# Reading a minibinder interface on transferrin-binding protein B

A tyrosine stands at the end of a β-strand, beside a stretch of sheet rich in glycine, alanine and valine. This site belongs to the C-lobe/N-lobe β-barrel domain-containing transferrin-binding protein B of Moraxella lacunata, the target of a 92-residue minibinder. The structures here are models, so read every outcome as computed rather than measured.

Target: MVSYDGSSLYVHDNNIKVGAGSKFSVNFDQKTLTGTVAGVDLPNELIKLSATIKGNTFSGTQQNDKINIRTEGAFYGKNASELSGVFASDDGAVKGAYGARKQ

Starting binder: MTILERYQKVIPDGEKSVEELRNRFKEAVKNAKNEKEARKAVNKVVAEQMDLLLKFGGKPDMPPTGLEIIEVLKEIAEVLGEQVLEEWKKEQ

Folding the sequences together gives this model.
């Protein structure tokens, strides 16, 4: 397991959450990524992300209560020092981006 | 040079300069009746900019990267959008 920590920005129902944190756990042996995005104005609301790694990219869908959140992204830099990506809900109510650095 | 100034001209279908984006914010708040409406209008423009950046960036082989997208969006929201909102409030 490799940890990544970073930042995010997302829109939920016309509310903008800037400067929110993002945290990811990456298992390169299992080719899995899970993560969370936290909102500044919604401290108890976490957006959960899940993806499968294929090469230097990843994508997946994670159910968050009653909505599905799709995400896609990639690893950057030597030894996958950074990751970044985007997410969106199927209903269009939630959209965002994240960027994180290996810990 | 700010990260927004660096990337503004390469965002497809977006404004070609920071000043054009500032004017988009000013137009959005022009007819707001109160602070709640003005903030909602500012936030809507930020959301539109996020849609443009998500369509263009966040892909493995294309700049800006996700780290750069976040910094550009922070500048759009926390600097440009807030500046326009504060200017609007002074004009009321």
């Amino acid at each position: 397991m490799v940890s990544y920590d970073g930042s995010s920005l997302y829109v939920h129902d016309n509310n903008i959450k800037v400067g929110a944190g993002s945290k990811f756990s990456v298992n390169f042996d299992q080719k899995t990524l899970t993560g969370t995005v936290a909102g500044v104005d919604l401290p108890n609301e976490l957006i959960k992300l899940s993806a499968t790694i294929k090469g230097n990219t990843f994508s997946g869908t994670q159910q968050n209560d009653k909505i599905n959140i799709r995400t896609e992204g990639a690893f950057y830099g030597k030894n996958a020092s950074e990751l970044s990506g985007v997410f969106a809900s199927d209903d269009g109510a939630v959209k965002g981006a994240y960027g994180a650095r290996k810990q | 040079m700010t990260i927004l100034e660096r990337y503004q001209k390469v965002i497809p279908d977006g404004e070609k300069s920071v000043e054009e984006l500032r004017n988009r914010f000013k137009e959005a708040v022009k007819n707001a009746k109160n602070e709640k409406e003005a903030r909602k209008a500012v936030n809507k423009v930020v959301a539109e900019q996020m849609d443009l950046l998500l369509k263009f960036g966040g892909k493995p082989d294309m700049p800006p990267t996700g780290l750069e997208i976040i910094e550009v969006l922070k500048e759009i929201a926390e600097v440009l959008g807030e500046q326009v909102l504060e200017e609007w409030k002074k004009e009321q």

The tyrosine is target Y76, initially touched by binder T65. The binder's third helix rests on target L9, V11, I16, V86 and K95, while its fourth reaches L9, V18, E82 and the strand around Y98. Every replacement is in the binder, and each mutant is built on and compared with the best design so far.

## N43F + M50E

What happens with a ring at 43 and an acid at 50, both in helix 3?

Prediction: The mutant ranks lower. Binder N43 touches target I16 beforehand, and M50 lies against target L9, V11, K95 and G96. Afterward, no reliable pose emerges. Burying a charge in that largely nonpolar patch could be costly, though the ring may also be responsible.

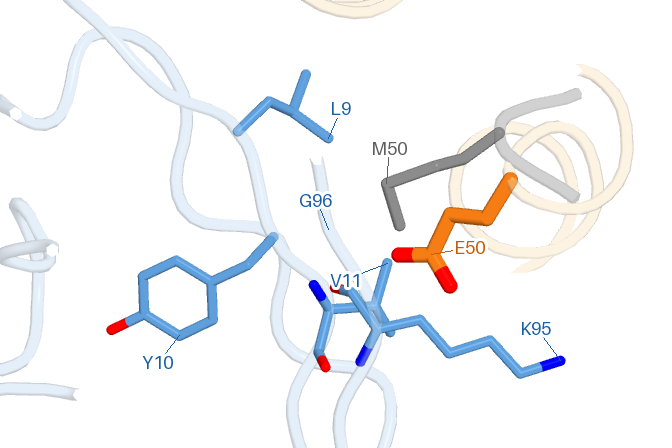
M50E overlaid on the earlier pose near target L9, V11 and K95, with the old side chain gray, the new one orange and target residues blue. These views use one predicted model apiece and draw its polar contacts as dashes; the text goes by what most predictions agree on, which may be fewer bonds.

## L54Q

How does a polar amide fare in place of this helix 3 leucine?

Prediction: The ranking is essentially unchanged, and leucine stays. Both side chains rest against target V86, suggesting that this contact does not require a fully hydrophobic partner.

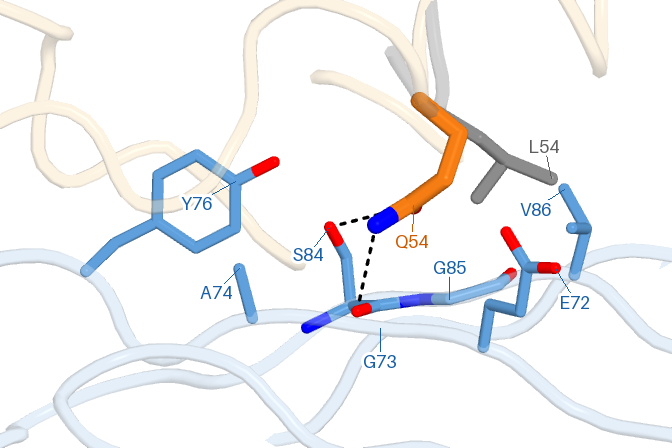
L54Q near target S84 and V86, with the old binder overlaid on the new pose.

## I69D + E78A

What if helix 4 gains an acid at one position and loses one at another?

Prediction: The pair is computed to be unfavorable. Binder I69 originally grazes target A97, and E78 leans on target V18. The mutant cannot be placed with confidence, so the cause is unclear, although aspartate generally supports helices poorly.

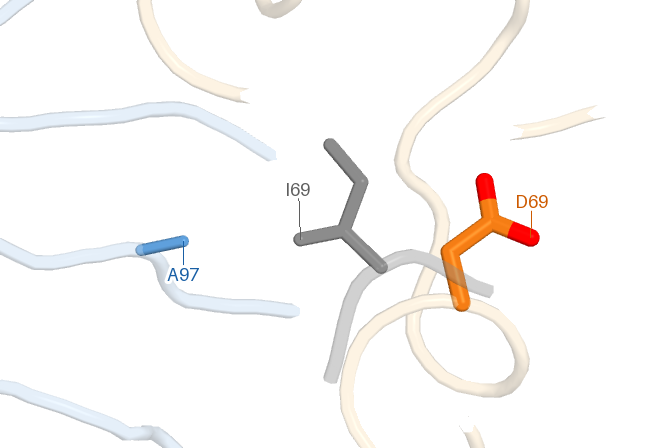
I69D beside target A97.

## D51W + L73Y

How does the interface respond to an aromatic ring on each contacting helix?

Prediction: The calculation disfavors them. Binder D51 forms a salt bridge with target K95, and L73 meets target L9. Tryptophan cannot retain the charge pair, and tyrosine needs more room than leucine. Either could matter, but there is no dependable pose to inspect.

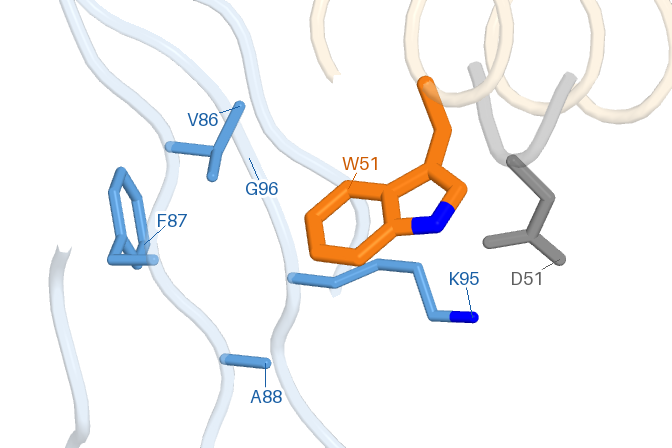
D51W near target V86, K95 and G96.

## K74E

What does reversing this charge on helix 4 do?

Prediction: The mutant ranks higher and becomes the best design so far. Glutamate, like lysine, lies against target V18. Binder N43 moves from target I16 to V11, while binder R39 and A47 pick up target N14 and K95, respectively. No new salt bridge appears, so the gain may reflect a subtle reseating.

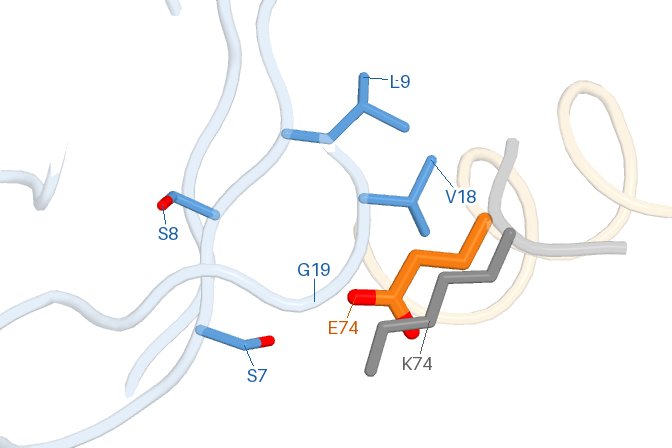
K74E near target L9, V18 and G19.

## E74Y

How does tyrosine compare at the same position?

Prediction: It ranks lower, and glutamate is kept. The ring still touches target V18, and binder N43 regains target I16. However, binder L67 loses target A100, and I69 loses target S84. All three side chains tried at 74 reach V18, so that contact alone cannot explain their order.

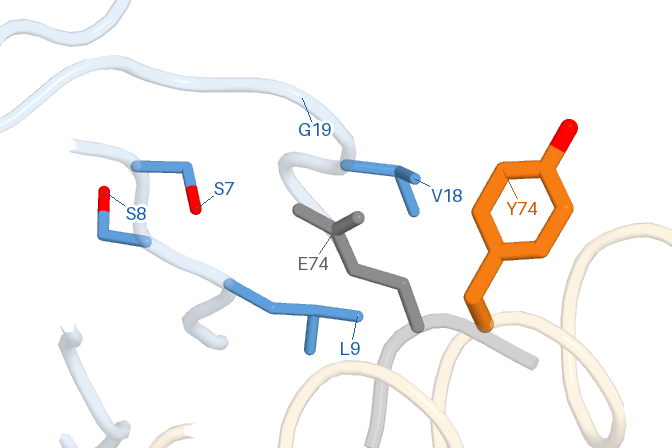
E74Y near target L9, V18 and G19.

## G57E + E78F

What follows when the loop after helix 3 takes an acid and helix 4 a ring?

Prediction: This is computed to be strongly unfavorable. The backbone of binder G57 hydrogen-bonds to target Y76, whereas E57 gives up that bond and approaches the like charge of target E72. F78 keeps the contact with target V18, but the binder shifts and loses the contacts gained with K74E. Repulsion plausibly contributes, though neither replacement is isolated.

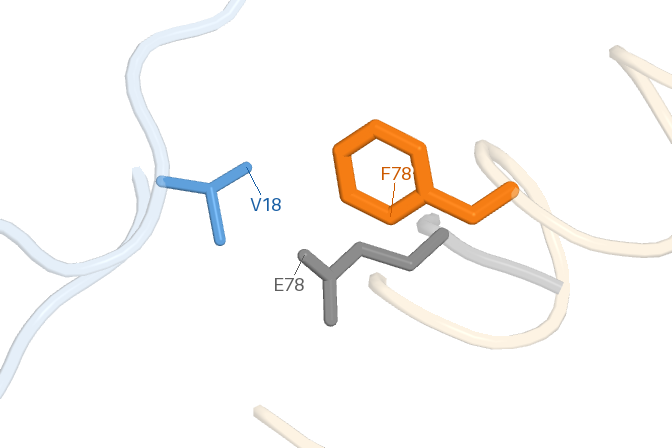
E78F beside target V18.

## K36I + R39F

What if two basic residues on helix 3 become hydrophobic?

Prediction: The mutant ranks far lower. Binder K36 and R39 both touch target N14, a polar loop residue, and without them the pose becomes uncertain. Flexible, charged side chains may suit this edge better than greasy ones.

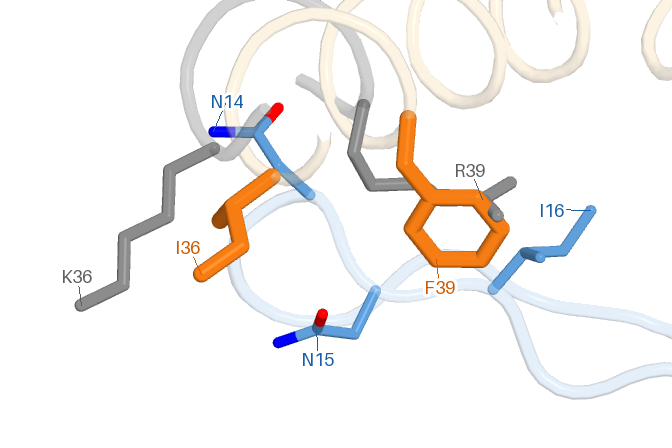
K36I and R39F near target N14, N15 and I16.

## N43A + V79K

How do a smaller residue on helix 3 and a lysine on helix 4 fare together?

Prediction: The calculation favors the pair, and both carry forward. Binder N43 touches target V11 and hydrogen-bonds to the target N15 backbone; alanine drops the bond but meets both V11 and N14. Position 79 has no consistent target contact either way. Binder K40 gains target N14, and E74 gains target L9 and a bond to the G19 backbone, while a few other contacts lapse. Alanine's compactness and helix preference may help, but its share is unknown.

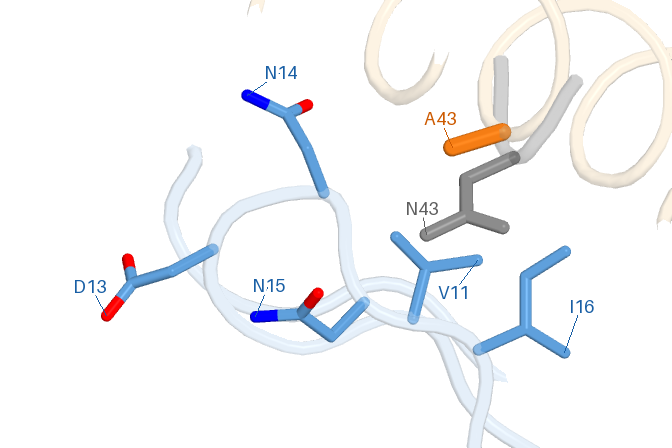
N43A near target V11, N14 and N15.

## G66H

What does histidine do at the start of helix 4?

Prediction: It ranks much lower. Like glycine, it bonds through its backbone to target E82, and it adds packing on target Y76 and S84 and a hydrogen bond to S84. Yet binder L54 loses target G85, and I70 loses target G99. Perhaps the side chain props the helix away from the sheet, outweighing its new contacts.

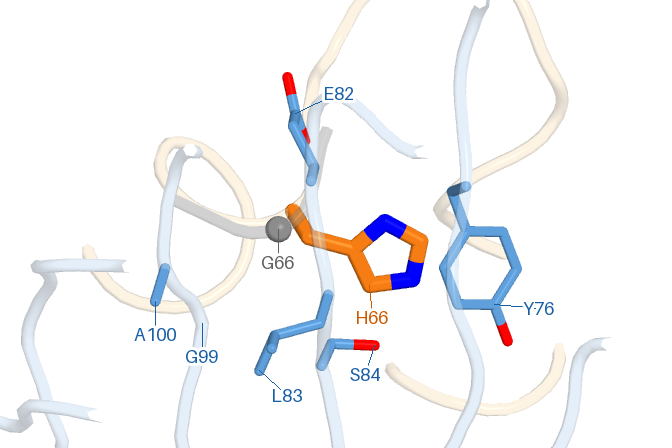
G66H near target Y76, E82 and S84.

## L67Q + L73I

What if one helix 4 leucine turns polar and another becomes β-branched?

Prediction: The combination is disfavored by the calculation. Binder L67 covers target G6, A100 and R101, while glutamine retains only the backbone bond to target E82. I73 meets target L9 just as leucine does. Lost packing at 67 is the more visible suspect, though isoleucine may contribute.

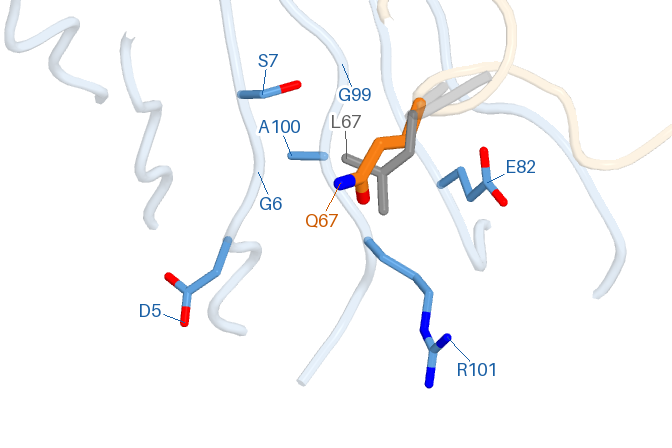
L67Q near target G6, E82, A100 and R101.

## E82R

What comes of reversing the charge of the binder's own E82, on helix 4?

Prediction: The mutant ranks about level and is not kept. Glutamate only brushes target I16, and arginine finds no lasting partner. This position seems too peripheral for its charge to matter much.

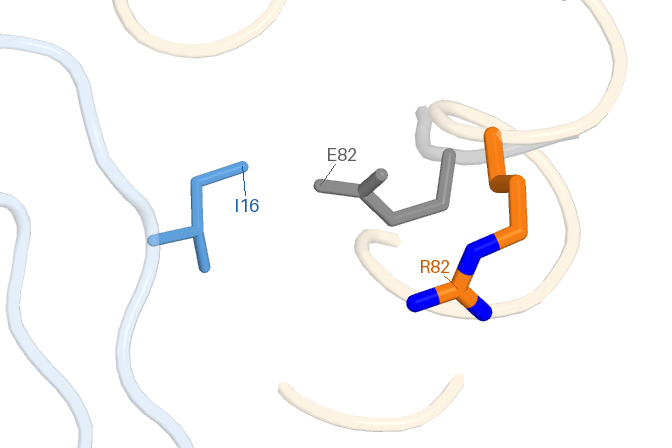
Binder E82R near target I16.

## L54N + Q83K

How does a short amide on helix 3 fare alongside a lysine on helix 4?

Prediction: The pair is computed to be favorable and joins the best design so far. Binder L54 spans target S84, G85 and V86, whereas asparagine touches only V86. Neither residue at 83 engages the target steadily. Binder I70 loses target S7, and E74 loses target L9 and G19. The contacts do not explain the improvement, and either replacement could drive it.

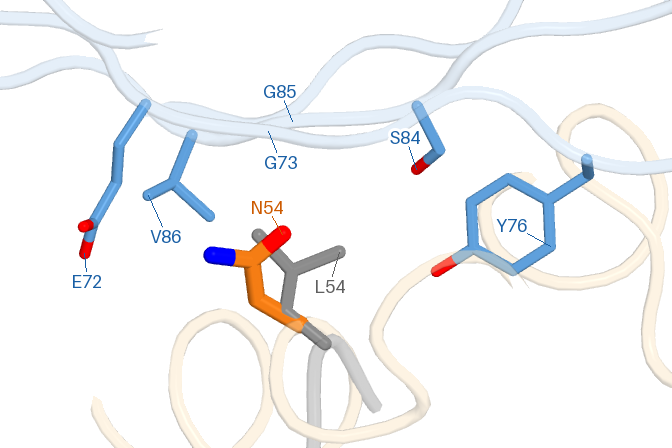
L54N near target S84, G85 and V86.

## L52I + G57M

What happens with a leucine isomer in helix 3 and methionine in the following loop?

Prediction: The mutant ranks lower. Position 52 makes no sustained target contact in either form. M57 trades glycine's backbone bond to target Y76 for packing on Y76 and S84, while binder F56, L67 and L73 lose target Y76, E82 and L9, respectively. A disturbed loop is one possible cause.

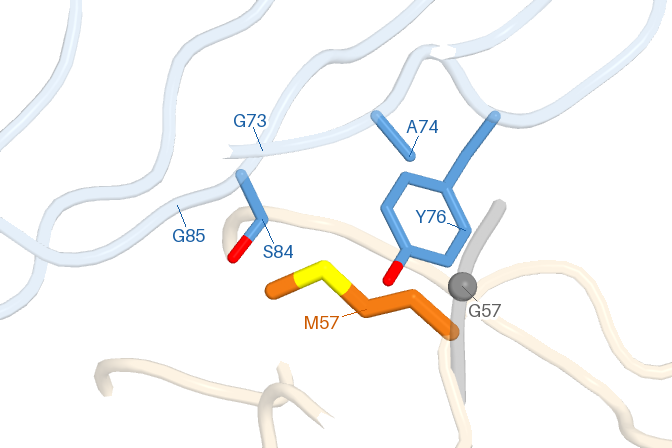
G57M near target Y76 and S84.

## G57M + I70V

How does that methionine fare with a shorter side chain on helix 4?

Prediction: The calculation disfavors this pairing. M57 lies on target S84 and G85, with the Y76 bond gone, and binder F56 again leaves Y76. Binder I70 covers target A97, Y98 and G99, whereas valine meets S7, S8 and Y98. Either rearrangement might carry the cost.

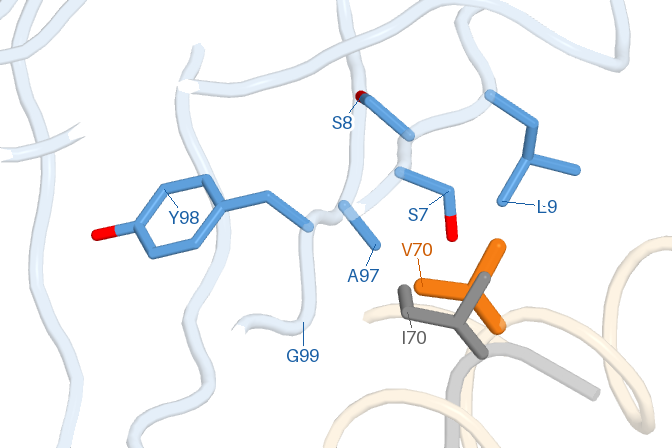
I70V near target S7, S8, A97, Y98 and G99.

## I11S

What does a small polar residue do in a binder loop near the N-terminus?

Prediction: It is computed to be unfavorable. Neither isoleucine nor serine holds a target contact, yet binder F56 and G57 both lose target Y76. I11 may support that region from within the binder.

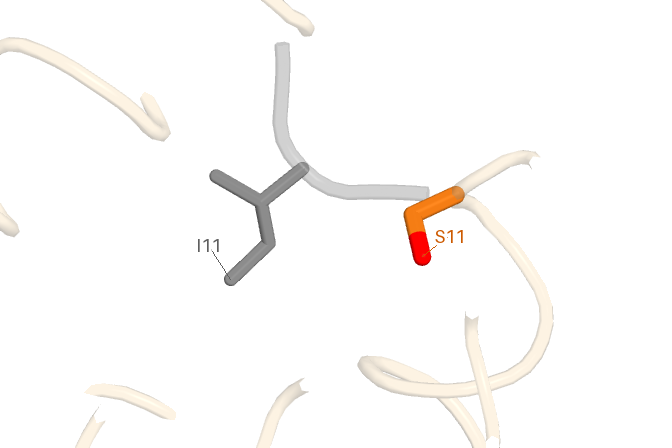
I11S, with the old binder overlaid on the new pose and no target residue close enough to draw.

## G57M

What does this loop methionine do on its own?

Prediction: It ranks lower. The side chain settles on target T57 and A74, the backbone bond to target Y76 disappears, and binder E78 loses target V18. Every mutant at 57 forfeits that bond, suggesting that glycine permits a backbone shape the larger residues do not.

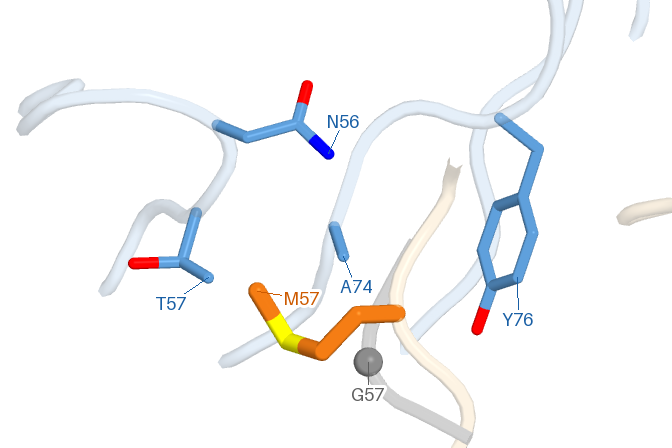
G57M near target T57, A74 and Y76.

## G66A + L73I

What about adding one methyl group at 66, with isoleucine farther along helix 4?

Prediction: The pair is disfavored by the calculation. A66 keeps its backbone bond to target E82 and packs against E82 and G99, and I73 still meets target L9. However, binder T65 and L67 lose their bonds to E82, and F56 loses target Y76. Crowding at 66 would fit the histidine result too, but L73I is never tested alone.

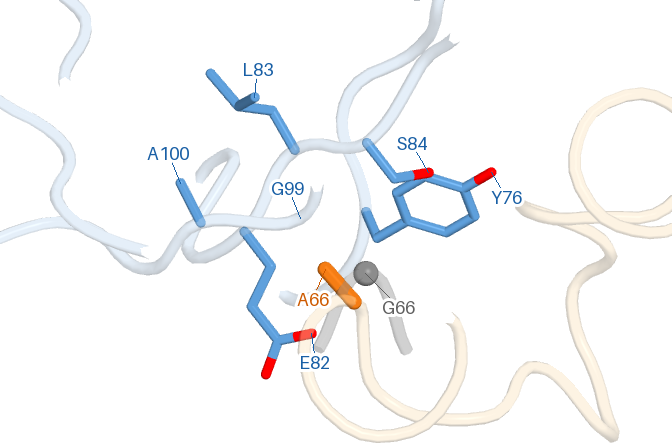
G66A near target E82, S84 and G99.

## G58A + K59E

How does the loop after helix 3 respond to an added methyl and a reversed charge?

Prediction: The mutant ranks lower. The backbone of binder G58 bonds to target N56 and Y76, and K59 skims Y76. Neither new residue maintains a target contact, and binder F56 also loses Y76. Alanine may restrict the turn, although the charge could matter as well.

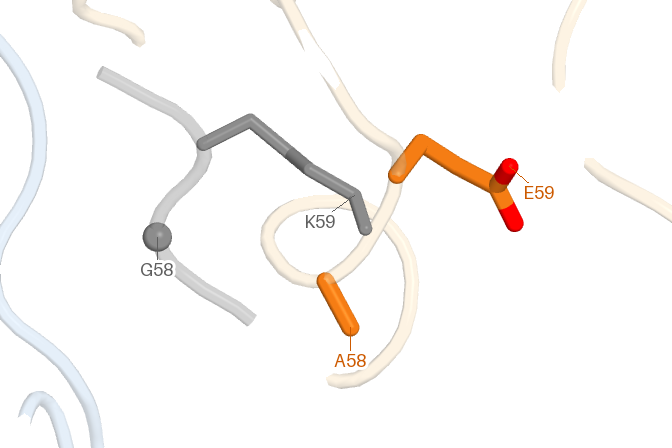
G58A and K59E, with the old binder overlaid on the new pose and no target residue close enough to draw.

## The resulting design

The best design overall carries N43A + L54N + K74E + V79K + Q83K. It ranks far higher than the start, and its interface is modeled with confidence.

Final binder: MTILERYQKVIPDGEKSVEELRNRFKEAVKNAKNEKEARKAVAKVVAEQMDLLNKFGGKPDMPPTGLEIIEVLEEIAEKLGEKVLEEWKKEQ

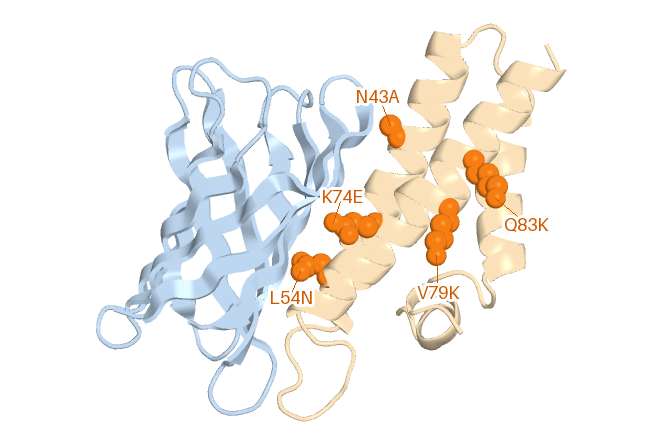
The final complex, with the target pale blue, the binder pale orange and side chains that differ from the start as orange spheres.

## What this target wants

The predictions favor a binder whose backbone lies close to the target. Binder G57 and G58 bond to target Y76, with F56 and I69 packed against that ring, while T65, G66 and L67 bond to target E82. Glycine is preferred at 57 and 66, and probably at 58.

Across the sheet, the favored design uses nonpolar side chains: binder M50 on target L9 and A97, L67 on A100, I70 on Y98, L73 on L9, and V46 on I16. Binder D51 supplies an acid for target K95. These roles rest on modeled contacts and, where tested, paired replacements.

Near the edges, glutamate is favored at binder 74, beside target V18. Alanine at 43 and asparagine at 54 also fit, though each arrives with a lysine that makes no steady target contact.

The calculations argue against bulk at the glycines, an acid near target E72, hydrophobic replacements beside target N14, and serine in place of binder I11. Added contacts appear to be worth little when they disturb the fit around target Y76 and E82.